# Side-chain requirements of a nanobody interface with dihydrofolate reductase

A surface that mixes hydrophobic and charged groups poses a double problem: a binder must cover the nonpolar side chains without stripping water from polar ones it cannot satisfy. The site considered here, on dihydrofolate reductase from Entomoplasmatales, is of this kind, with methionine, leucine and phenylalanine lying among lysines and arginines on helices and loops.

The target sequence is: MIKMIWAQTSDSVIGKDNALPWSIKEEMQHFRSTTLNQNVLMGGKTFESMNYKGLPNRVNYVLTRDPNKYNAYASENLIFVTDKKSIIGQFKNNQNKDIYIIGGSQVYDLFFDDCDEIIRTIIKGQFEGNVYIKNFNYNNFDKINIVEKEHFYVEYMSRRK

The starting binder, a nanobody of 125 residues, is: AVQLQASGGGFVQPGGSLRLSCAASGFTFSRQAMGWFRQAPGKEREFVSAITSTGSVTYYADSVKGRFTISRDNSKNTVYLQMNSLRAEDTATYYCAAGSGYKWGIMEPEGYEYWGQGTQVTVSS

In silico complex, binder last:
Amino acid sequence: MIKMIWAQTSDSVIGKDNALPWSIKEEMQHFRSTTLNQNVLMGGKTFESMNYKGLPNRVNYVLTRDPNKYNAYASENLIFVTDKKSIIGQFKNNQNKDIYIIGGSQVYDLFFDDCDEIIRTIIKGQFEGNVYIKNFNYNNFDKINIVEKEHFYVEYMSRRK
Amino acid sequence: AVQLQASGGGFVQPGGSLRLSCAASGFTFSRQAMGWFRQAPGKEREFVSAITSTGSVTYYADSVKGRFTISRDNSKNTVYLQMNSLRAEDTATYYCAAGSGYKWGIMEPEGYEYWGQGTQVTVSS
């Protein structure tokens, strides 16, 4: 399945430059535990902001228009792809393999119509940022679970078939 | 070779202040997030503070928020930790660390690839 995971404020902030504008350890641990030992997909700018490294203990896919730019970094756990077609072919409607779209904002935009599930955190409180999630149309999704925490809540949404 | 040299530790009375420094070499400092961790004898290493590569965002453990301030000077390849209102429970070896700065691991040791040897801070009356 193709899944999307992010954390946002009520006013759609998902980042400040290349960082999270909030300091909530439990929410960072939620991201880590959810994606650990999974396939993840990121954009080239996200990859570069991580000093050309994938997340440890995951299989990292990096969407780039020029994979030759990164040939020296390629490994069994760091895979460069040029478009969403290969990701859709491997993961869409595949009950045995999941991939988590982890950003940035343009990659969420690209995969929204293809994703099967959304896992989004809503951060309580106000935080200034300059990176936003698009105001997507969620009418075709059901909220199948909501997990409430002191400083945030997590919405699990599944696309209706 | 990558080196992180922490300094500025010492003995101080409760309520006192210390400023730690960590000088870095052997990598592009301006592209690395920097963190401070501490470890008391018989305890696990715990997160204290972190700063993004540009300095635009800082992070603090709840136990030090409001008392400690992290900063960096990319022209000197140095990160600092200003520690005010020190308490006995702040007694530990303080380690500086450098890493990719991936945002979901910046408060965890596994987010950091390089580690200094540490500097001792002792808060005692």
């Amino acid at each position: 399945m193709i899944k999307m995971i992010w954390a946002q404020t009520s006013d759609s902030v998902i980042g400040k430059d290349n960082a999270l504008p909030w300091s909530i350890k439990e929410e960072m641990q939620h991201f880590r535990s959810t994606t650990l030992n999974q396939n993840v997909l990121m954009g080239g700018k996200t990859f570069e902001s991580m000093n050309y490294k994938g997340l440890p203990n995951r299989v990292n896919y990096v969407l780039t228009r020029d994979p030759n730019k990164y040939n020296a970094y390629a490994s069994e756990n760091l895979i460069f792809v040029t478009d969403k077609k290969s990701i859709i072919g491997q993961f869409k409607n595949n009950q045995n393999k999941d991939i988590y779209i982890i950003g940035g904002s343009q990659v969420y935009d690209l995969f929204f119509d293809d994703c099967d599930e959304i896992i989004r955190t809503i951060i309580k409180g106000q935080f200034e940022g300059n990176v936003y999630i698009k105001n997507f149309n969620y009418n075709n999704f059901d909220k199948i679970n909501i997990v409430e925490k002191e400083h945030f809540y997590v919405e699990y949404m599944s696309r209706r078939k | 070779a990558v080196q992180l040299q922490a300094s500025g530790g010492g003995f101080v009375q409760p309520g006192g202040s210390l400023r730690l420094s960590c000088a870095a070499s052997g990598f592009t400092f301006s592209r690395q997030a920097m963190g401070w961790f501490r470890q008391a004898p018989g305890k696990e290493r715990e997160f204290v503070s972190a700063i993004t590569s540009t300095g635009s965002v800082t992070y603090y453990a709840d136990s030090v928020k409001g008392r400690f301030t992290i900063s960096r000077d990319n022209s000197k390849n140095t990160v600092y930790l200003q520690m005010n209102s020190l308490r006995a429970e702040d007694t530990a070896t303080y380690y500086c660390a450098a890493g990719s700065g991936y945002k979901w691991g910046i408060m965890e040791p596994e987010g950091y690839e390089y580690w200094g040897q540490g500097t001792q801070v002792t808060v005692s009356s």

Residues are numbered sequentially along each chain, not by an antibody convention. All structures and binding outcomes are predictions, with no experimental measurements behind them. Each candidate is made from, and compared with, the current lead, meaning the best design so far.

## CDR2 and the central part of CDR3

The Y59D form of the binder is predicted to grip the target far less tightly. In the starting design, Tyr59 of CDR2 hydrogen-bonds to the backbone of target Leu20 and rests against Ser23 and Met28. The candidate yields no reliable complex, so the explanation is an inference: aspartate is probably too short to reach that backbone, and it replaces a broad ring with a charge.

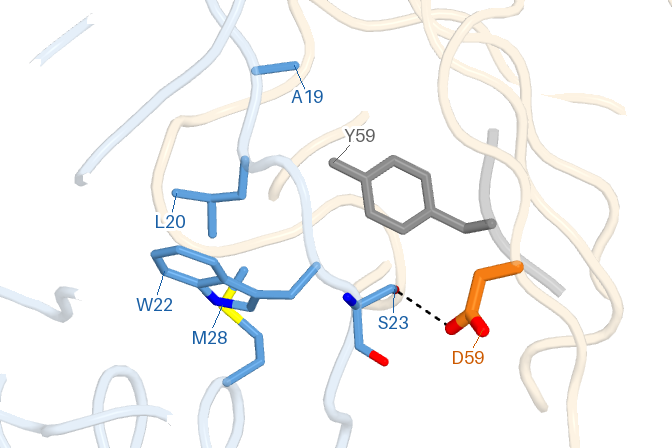
Y59D is shown near target Leu20, Ser23 and Met28, with the old side chain gray, the new one orange and target residues blue. These views use one predicted model apiece and draw its polar contacts as dashes; the discussion ignores those that don't recur across predictions.

With W104Y, predicted binding goes down sharply. Binder Trp104, in CDR3, sits against a hydrophobic cluster formed by target Phe31, Leu55 and Ile102. The candidate cannot be placed with confidence, but tyrosine's smaller ring would presumably cover less of the cluster while bringing a hydroxyl into nonpolar surroundings.

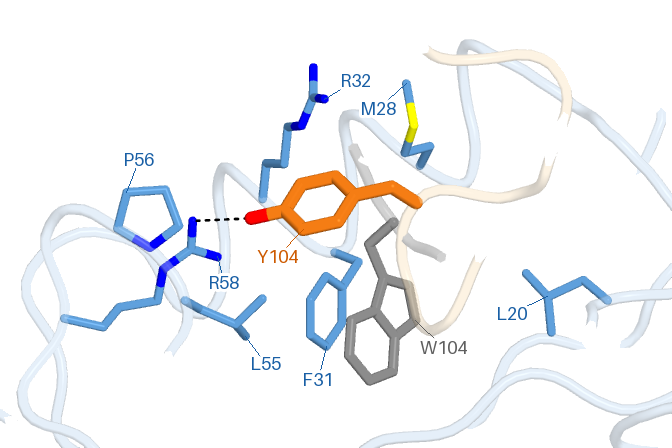
W104Y is shown among target Met28, Phe31, Arg32 and Leu55.

## Contacts across the three binder loops

Introduced together, Q32P+S100D give a computed affinity that is severely compromised. In the current lead, Gln32 of CDR1 only grazes target Asn51, while Ser100 of CDR3 lies against Met50 and Asn51. No dependable binding geometry emerges. Proline may distort CDR1, or aspartate may be costly to bury beside methionine, and the pair does not separate these possibilities.

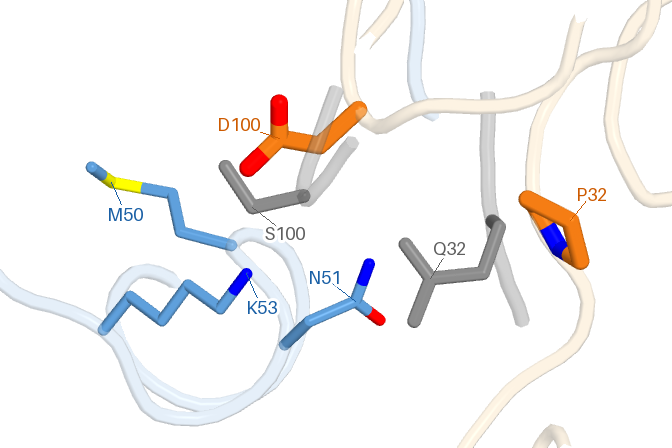
Q32P+S100D is shown beside target Met50, Asn51 and Lys53.

If Q32H+V57E were made, binding would be expected to suffer greatly. Binder Gln32 has little contact to lose, whereas Val57 of CDR2 makes a nonpolar contact with target Ala19 that a carboxylate would suit poorly. With the arrangement of the complex uncertain and neither edit tested alone, however, the loss cannot be assigned to either.

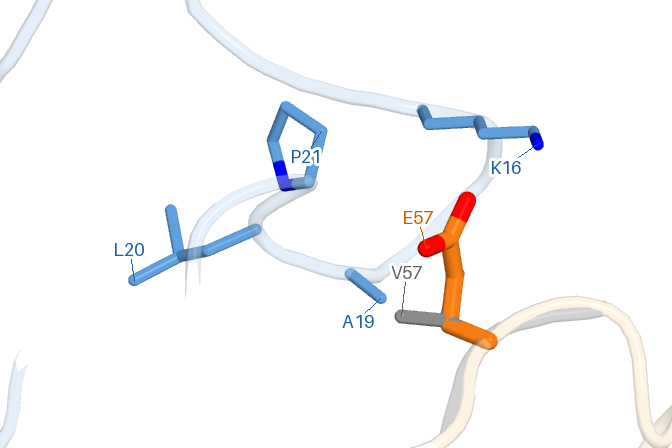
V57E, with the candidate laid onto the earlier design's pose, is shown near target Lys16, Ala19, Leu20 and Pro21.

The M107G+E108D form is modelled as holding the target much less tightly. In the current lead's CDR3, Met107 lies along target Lys25 and Met28, and Glu108 forms a salt bridge with Lys25 and a hydrogen bond with Gln29. The candidate has no trustworthy bound structure. Glycine removes a packing side chain and loosens the backbone, while aspartate shortens the reach of the charge, so either could contribute.

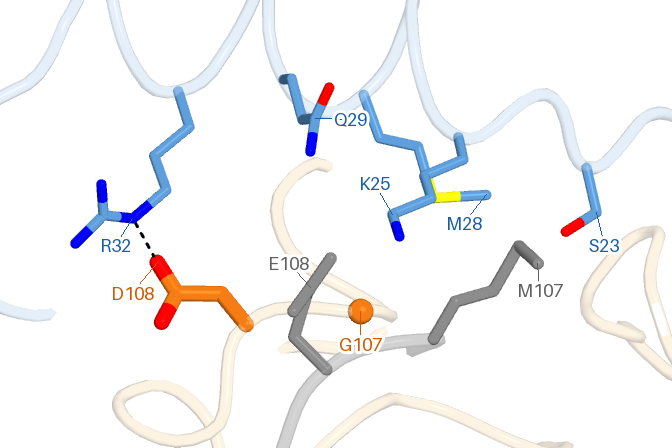
M107G+E108D is shown with target Lys25, Met28, Gln29 and Arg32.

## CDR3 around target Met50 and Leu55

What happens to predicted binding with W104R is that it falls steeply. Arginine is long, but it offers target Phe31, Leu55 and Ile102 a strongly hydrated cation in place of the indole ring. That mismatch is a plausible cause, although the new contacts cannot be established.

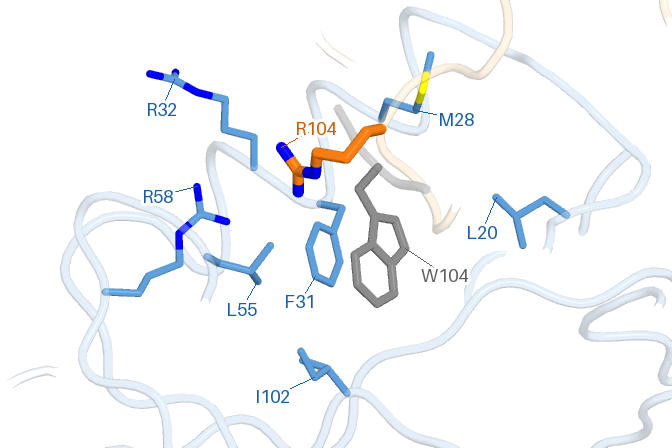
W104R is shown among target Phe31, Leu55, Arg58 and Ile102.

Introduced into the binder, S100M gives a predicted affinity that is roughly conserved. Methionine keeps serine's contact with target Met50 and exchanges Asn51 for Lys53, while elsewhere the salt bridge from binder Glu108 to target Lys25 is lost. The position seems to accept a longer neutral side chain without net benefit, and the starting design remains the current lead.

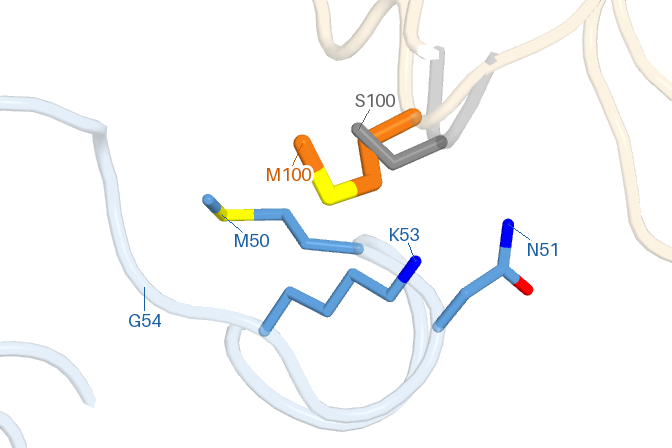
S100M is shown beside target Met50, Asn51, Lys53 and Gly54.

If Y102N were made, binding would be expected to improve. Tyr102 of CDR3 touches target Met50 and Leu55, whereas asparagine retains only Met50. Nearby, binder Ser100 gains a backbone hydrogen bond to target Asn51, suggesting that a smaller neutral residue lets the loop settle more favorably. This candidate becomes the current lead.

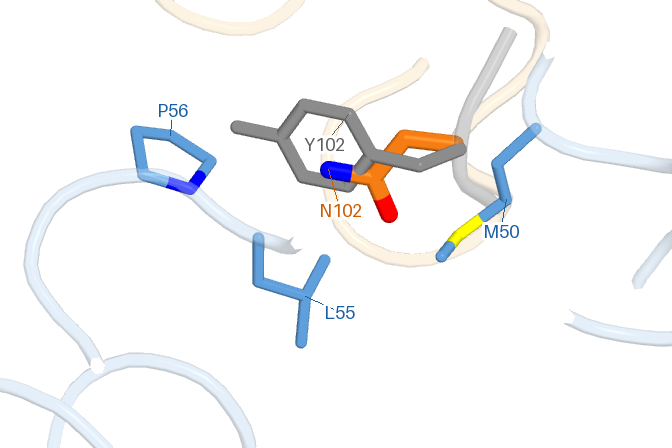
Y102N is shown near target Met50, Leu55 and Pro56.

## CDR3 opposite target Phe31 and Arg32

The W104Y form of this new lead is predicted to grip the target far less tightly. Binder Trp104 still meets target Phe31, Leu55 and Ile102 before the edit, and tyrosine again leaves the complex poorly defined. Asparagine at binder position 102 evidently does not relax the preference for the larger ring.

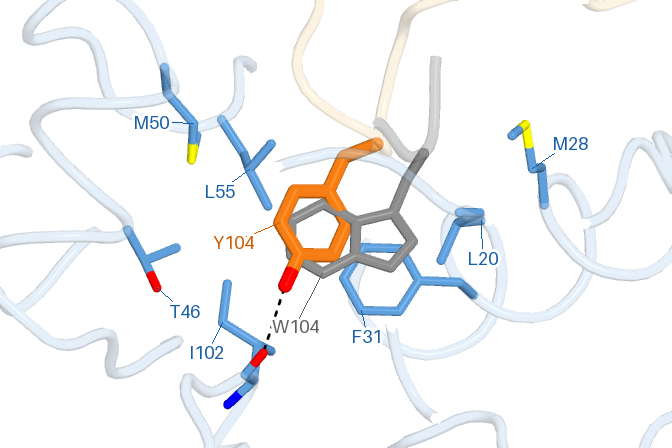
W104Y is shown with target Phe31, Met50, Leu55 and Ile102.

With E110D, computed binding drops a long way. Both glutamate and aspartate at this CDR3 position form a salt bridge with target Arg32, so the local contact does not explain the result. Elsewhere, binder Arg31 and Ser100 lose their backbone hydrogen bonds to target Asn51, with Ser100 now simply resting against it. The shorter side chain may keep its bridge only by shifting the binder.

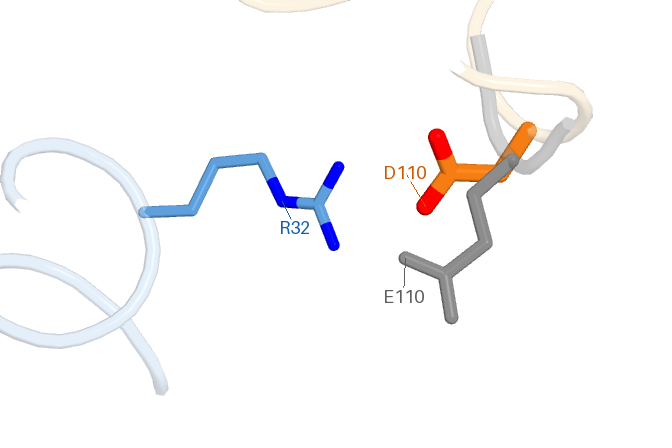
E110D is shown opposite target Arg32.

Placed in the current lead, W104I gives a modelled affinity that is badly compromised. No convincing arrangement replaces the contacts of tryptophan with target Phe31, Leu55 and Ile102. Hydrophobicity alone appears insufficient, perhaps because a short, branched side chain cannot span the cluster as a flat indole does.

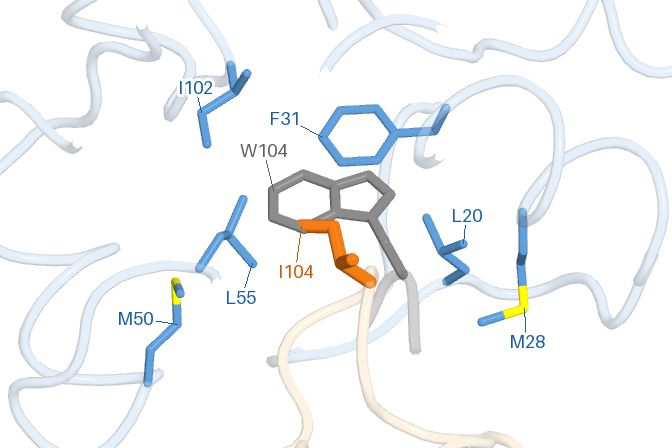
W104I is shown among target Leu20, Phe31, Leu55 and Ile102.

## CDR1 and CDR3 beside target residues 51 to 58

If Q32Y+P109E were made, the prediction is that binding would improve. In CDR1, Tyr32 brushes target Asn51 and Lys53, where glutamine brushed only Asn51. Position 109 of CDR3 has no persistent target contact as either proline or glutamate. These contacts explain little, and neither edit can be credited alone. Both are carried forward with Y102N in the current lead.

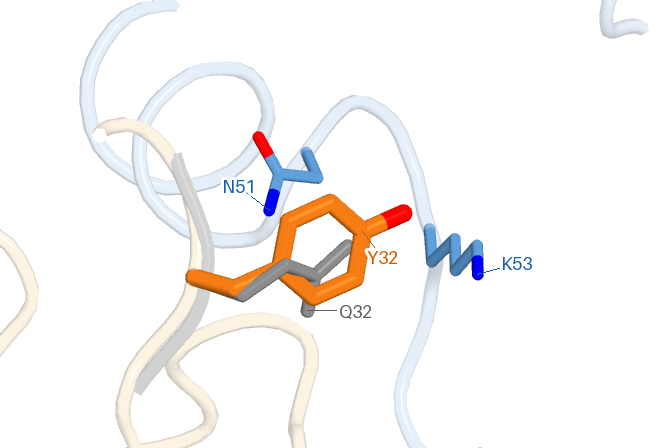
Q32Y is shown beside target Asn51 and Lys53.

The G105Y form of the binder is predicted to grip the target more tightly. Gly105 of CDR3 makes no lasting contact, whereas tyrosine lies against target Arg32 and Pro56 and hydrogen-bonds to Arg58. Binder Asn102 and Trp104 also pick up contact with target Met50 in this comparison.

In exchange, the hydrogen bonds from binder Arg31 to target Asn51 and from binder Glu108 to target Gln29 disappear, as does the bridge from binder Glu110 to target Arg32. The added packing and the hydrogen bond to Arg58 presumably outweigh these losses, and G105Y joins the current lead.

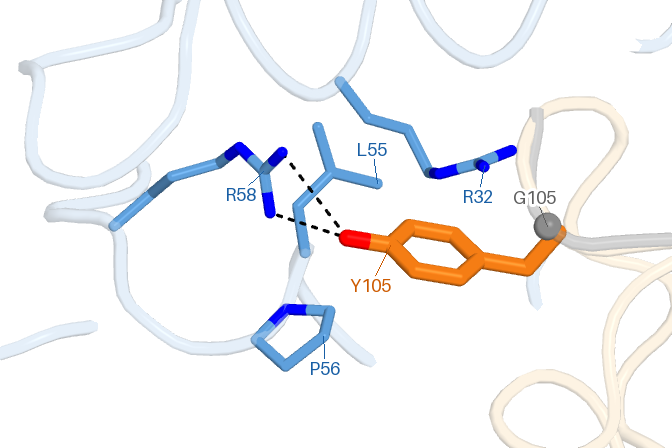
G105Y is shown with target Arg32, Leu55, Pro56 and Arg58.

## The hydrophobic cluster and its Met50 edge

What happens to predicted binding with W104V is that it goes down greatly. In the current lead, Trp104 contacts target Phe31, Met50, Leu55 and Ile102 and makes a backbone hydrogen bond to Arg32. Valine keeps that bond and touches Phe31 and Arg32, but no longer reaches the rest of the cluster, which probably accounts for the loss. Binder Tyr105 also comes to lean on target Arg58, and binder Val57 parts from target Lys16.

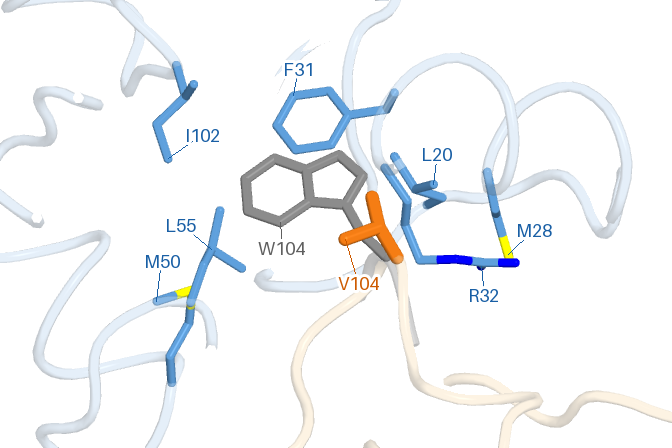
W104V is shown among target Phe31, Arg32, Met50, Leu55 and Ile102.

Introduced into the current lead, N102E gives a computed affinity that is severely compromised. Asparagine rests against target Met50, whereas glutamate leaves it and only skims Asn18 and Ala19. Binder Trp104 also loses Met50, and binder Val57 loses target Lys16 and Ala19. New contacts from binder Arg31 and Tyr32 to target Asn51 apparently do not compensate. A carboxylate is probably ill suited to this hydrophobic edge.

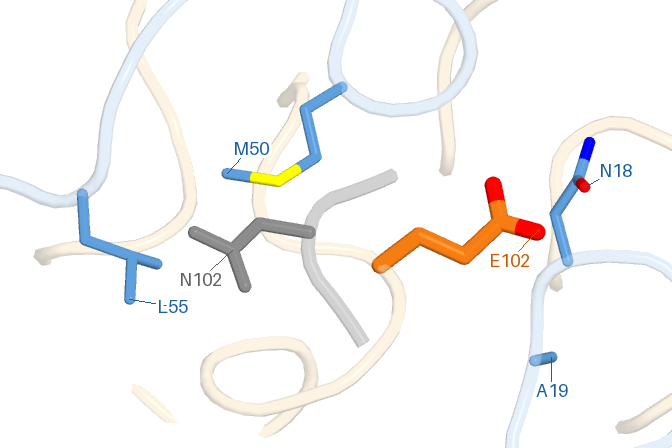
N102E is shown near target Asn18, Ala19, Met50 and Leu55.

## The interface as a whole

The best design overall carries Q32Y+Y102N+G105Y+P109E. It is predicted to bind far better than the starting design, and its interface is modelled with confidence.

Its sequence is: AVQLQASGGGFVQPGGSLRLSCAASGFTFSRYAMGWFRQAPGKEREFVSAITSTGSVTYYADSVKGRFTISRDNSKNTVYLQMNSLRAEDTATYYCAAGSGNKWYIMEEEGYEYWGQGTQVTVSS

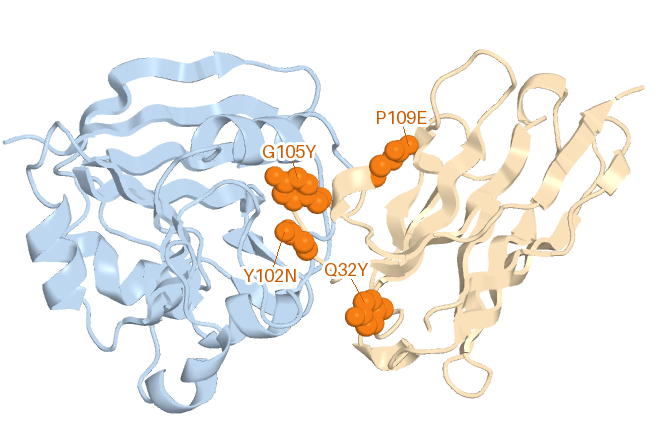
The whole final complex is shown with the target pale blue, the binder pale orange and side chains that differ from the start as orange spheres.

The predictions favor a binder built around Trp104, whose indole covers target Phe31, Met50, Leu55 and Ile102. Beside it they favor a tyrosine at 105, reaching target Arg32, Pro56 and Arg58, and a small neutral asparagine at 102. In CDR2 they favor keeping Tyr59, which combines ring packing with a hydrogen bond to the target backbone.

Support for other positions is less direct because their edits come in pairs. In the final model, binder Val57 and Met107 supply nonpolar contact, Glu108 bridges target Lys25 and Arg32, and binder Tyr32 hydrogen-bonds to target Asn51. Glu109, introduced with Tyr32, makes no steady contact.

The predictions disfavor tyrosine, arginine, isoleucine or valine at binder position 104, aspartate at 59, glutamate at 102 and, in the background tested, the shortening of Glu110. Although the site is rich in lysine and arginine, it appears to reward acidic side chains only where their position and length fit, and to prefer large aromatic ones over its hydrophobic core.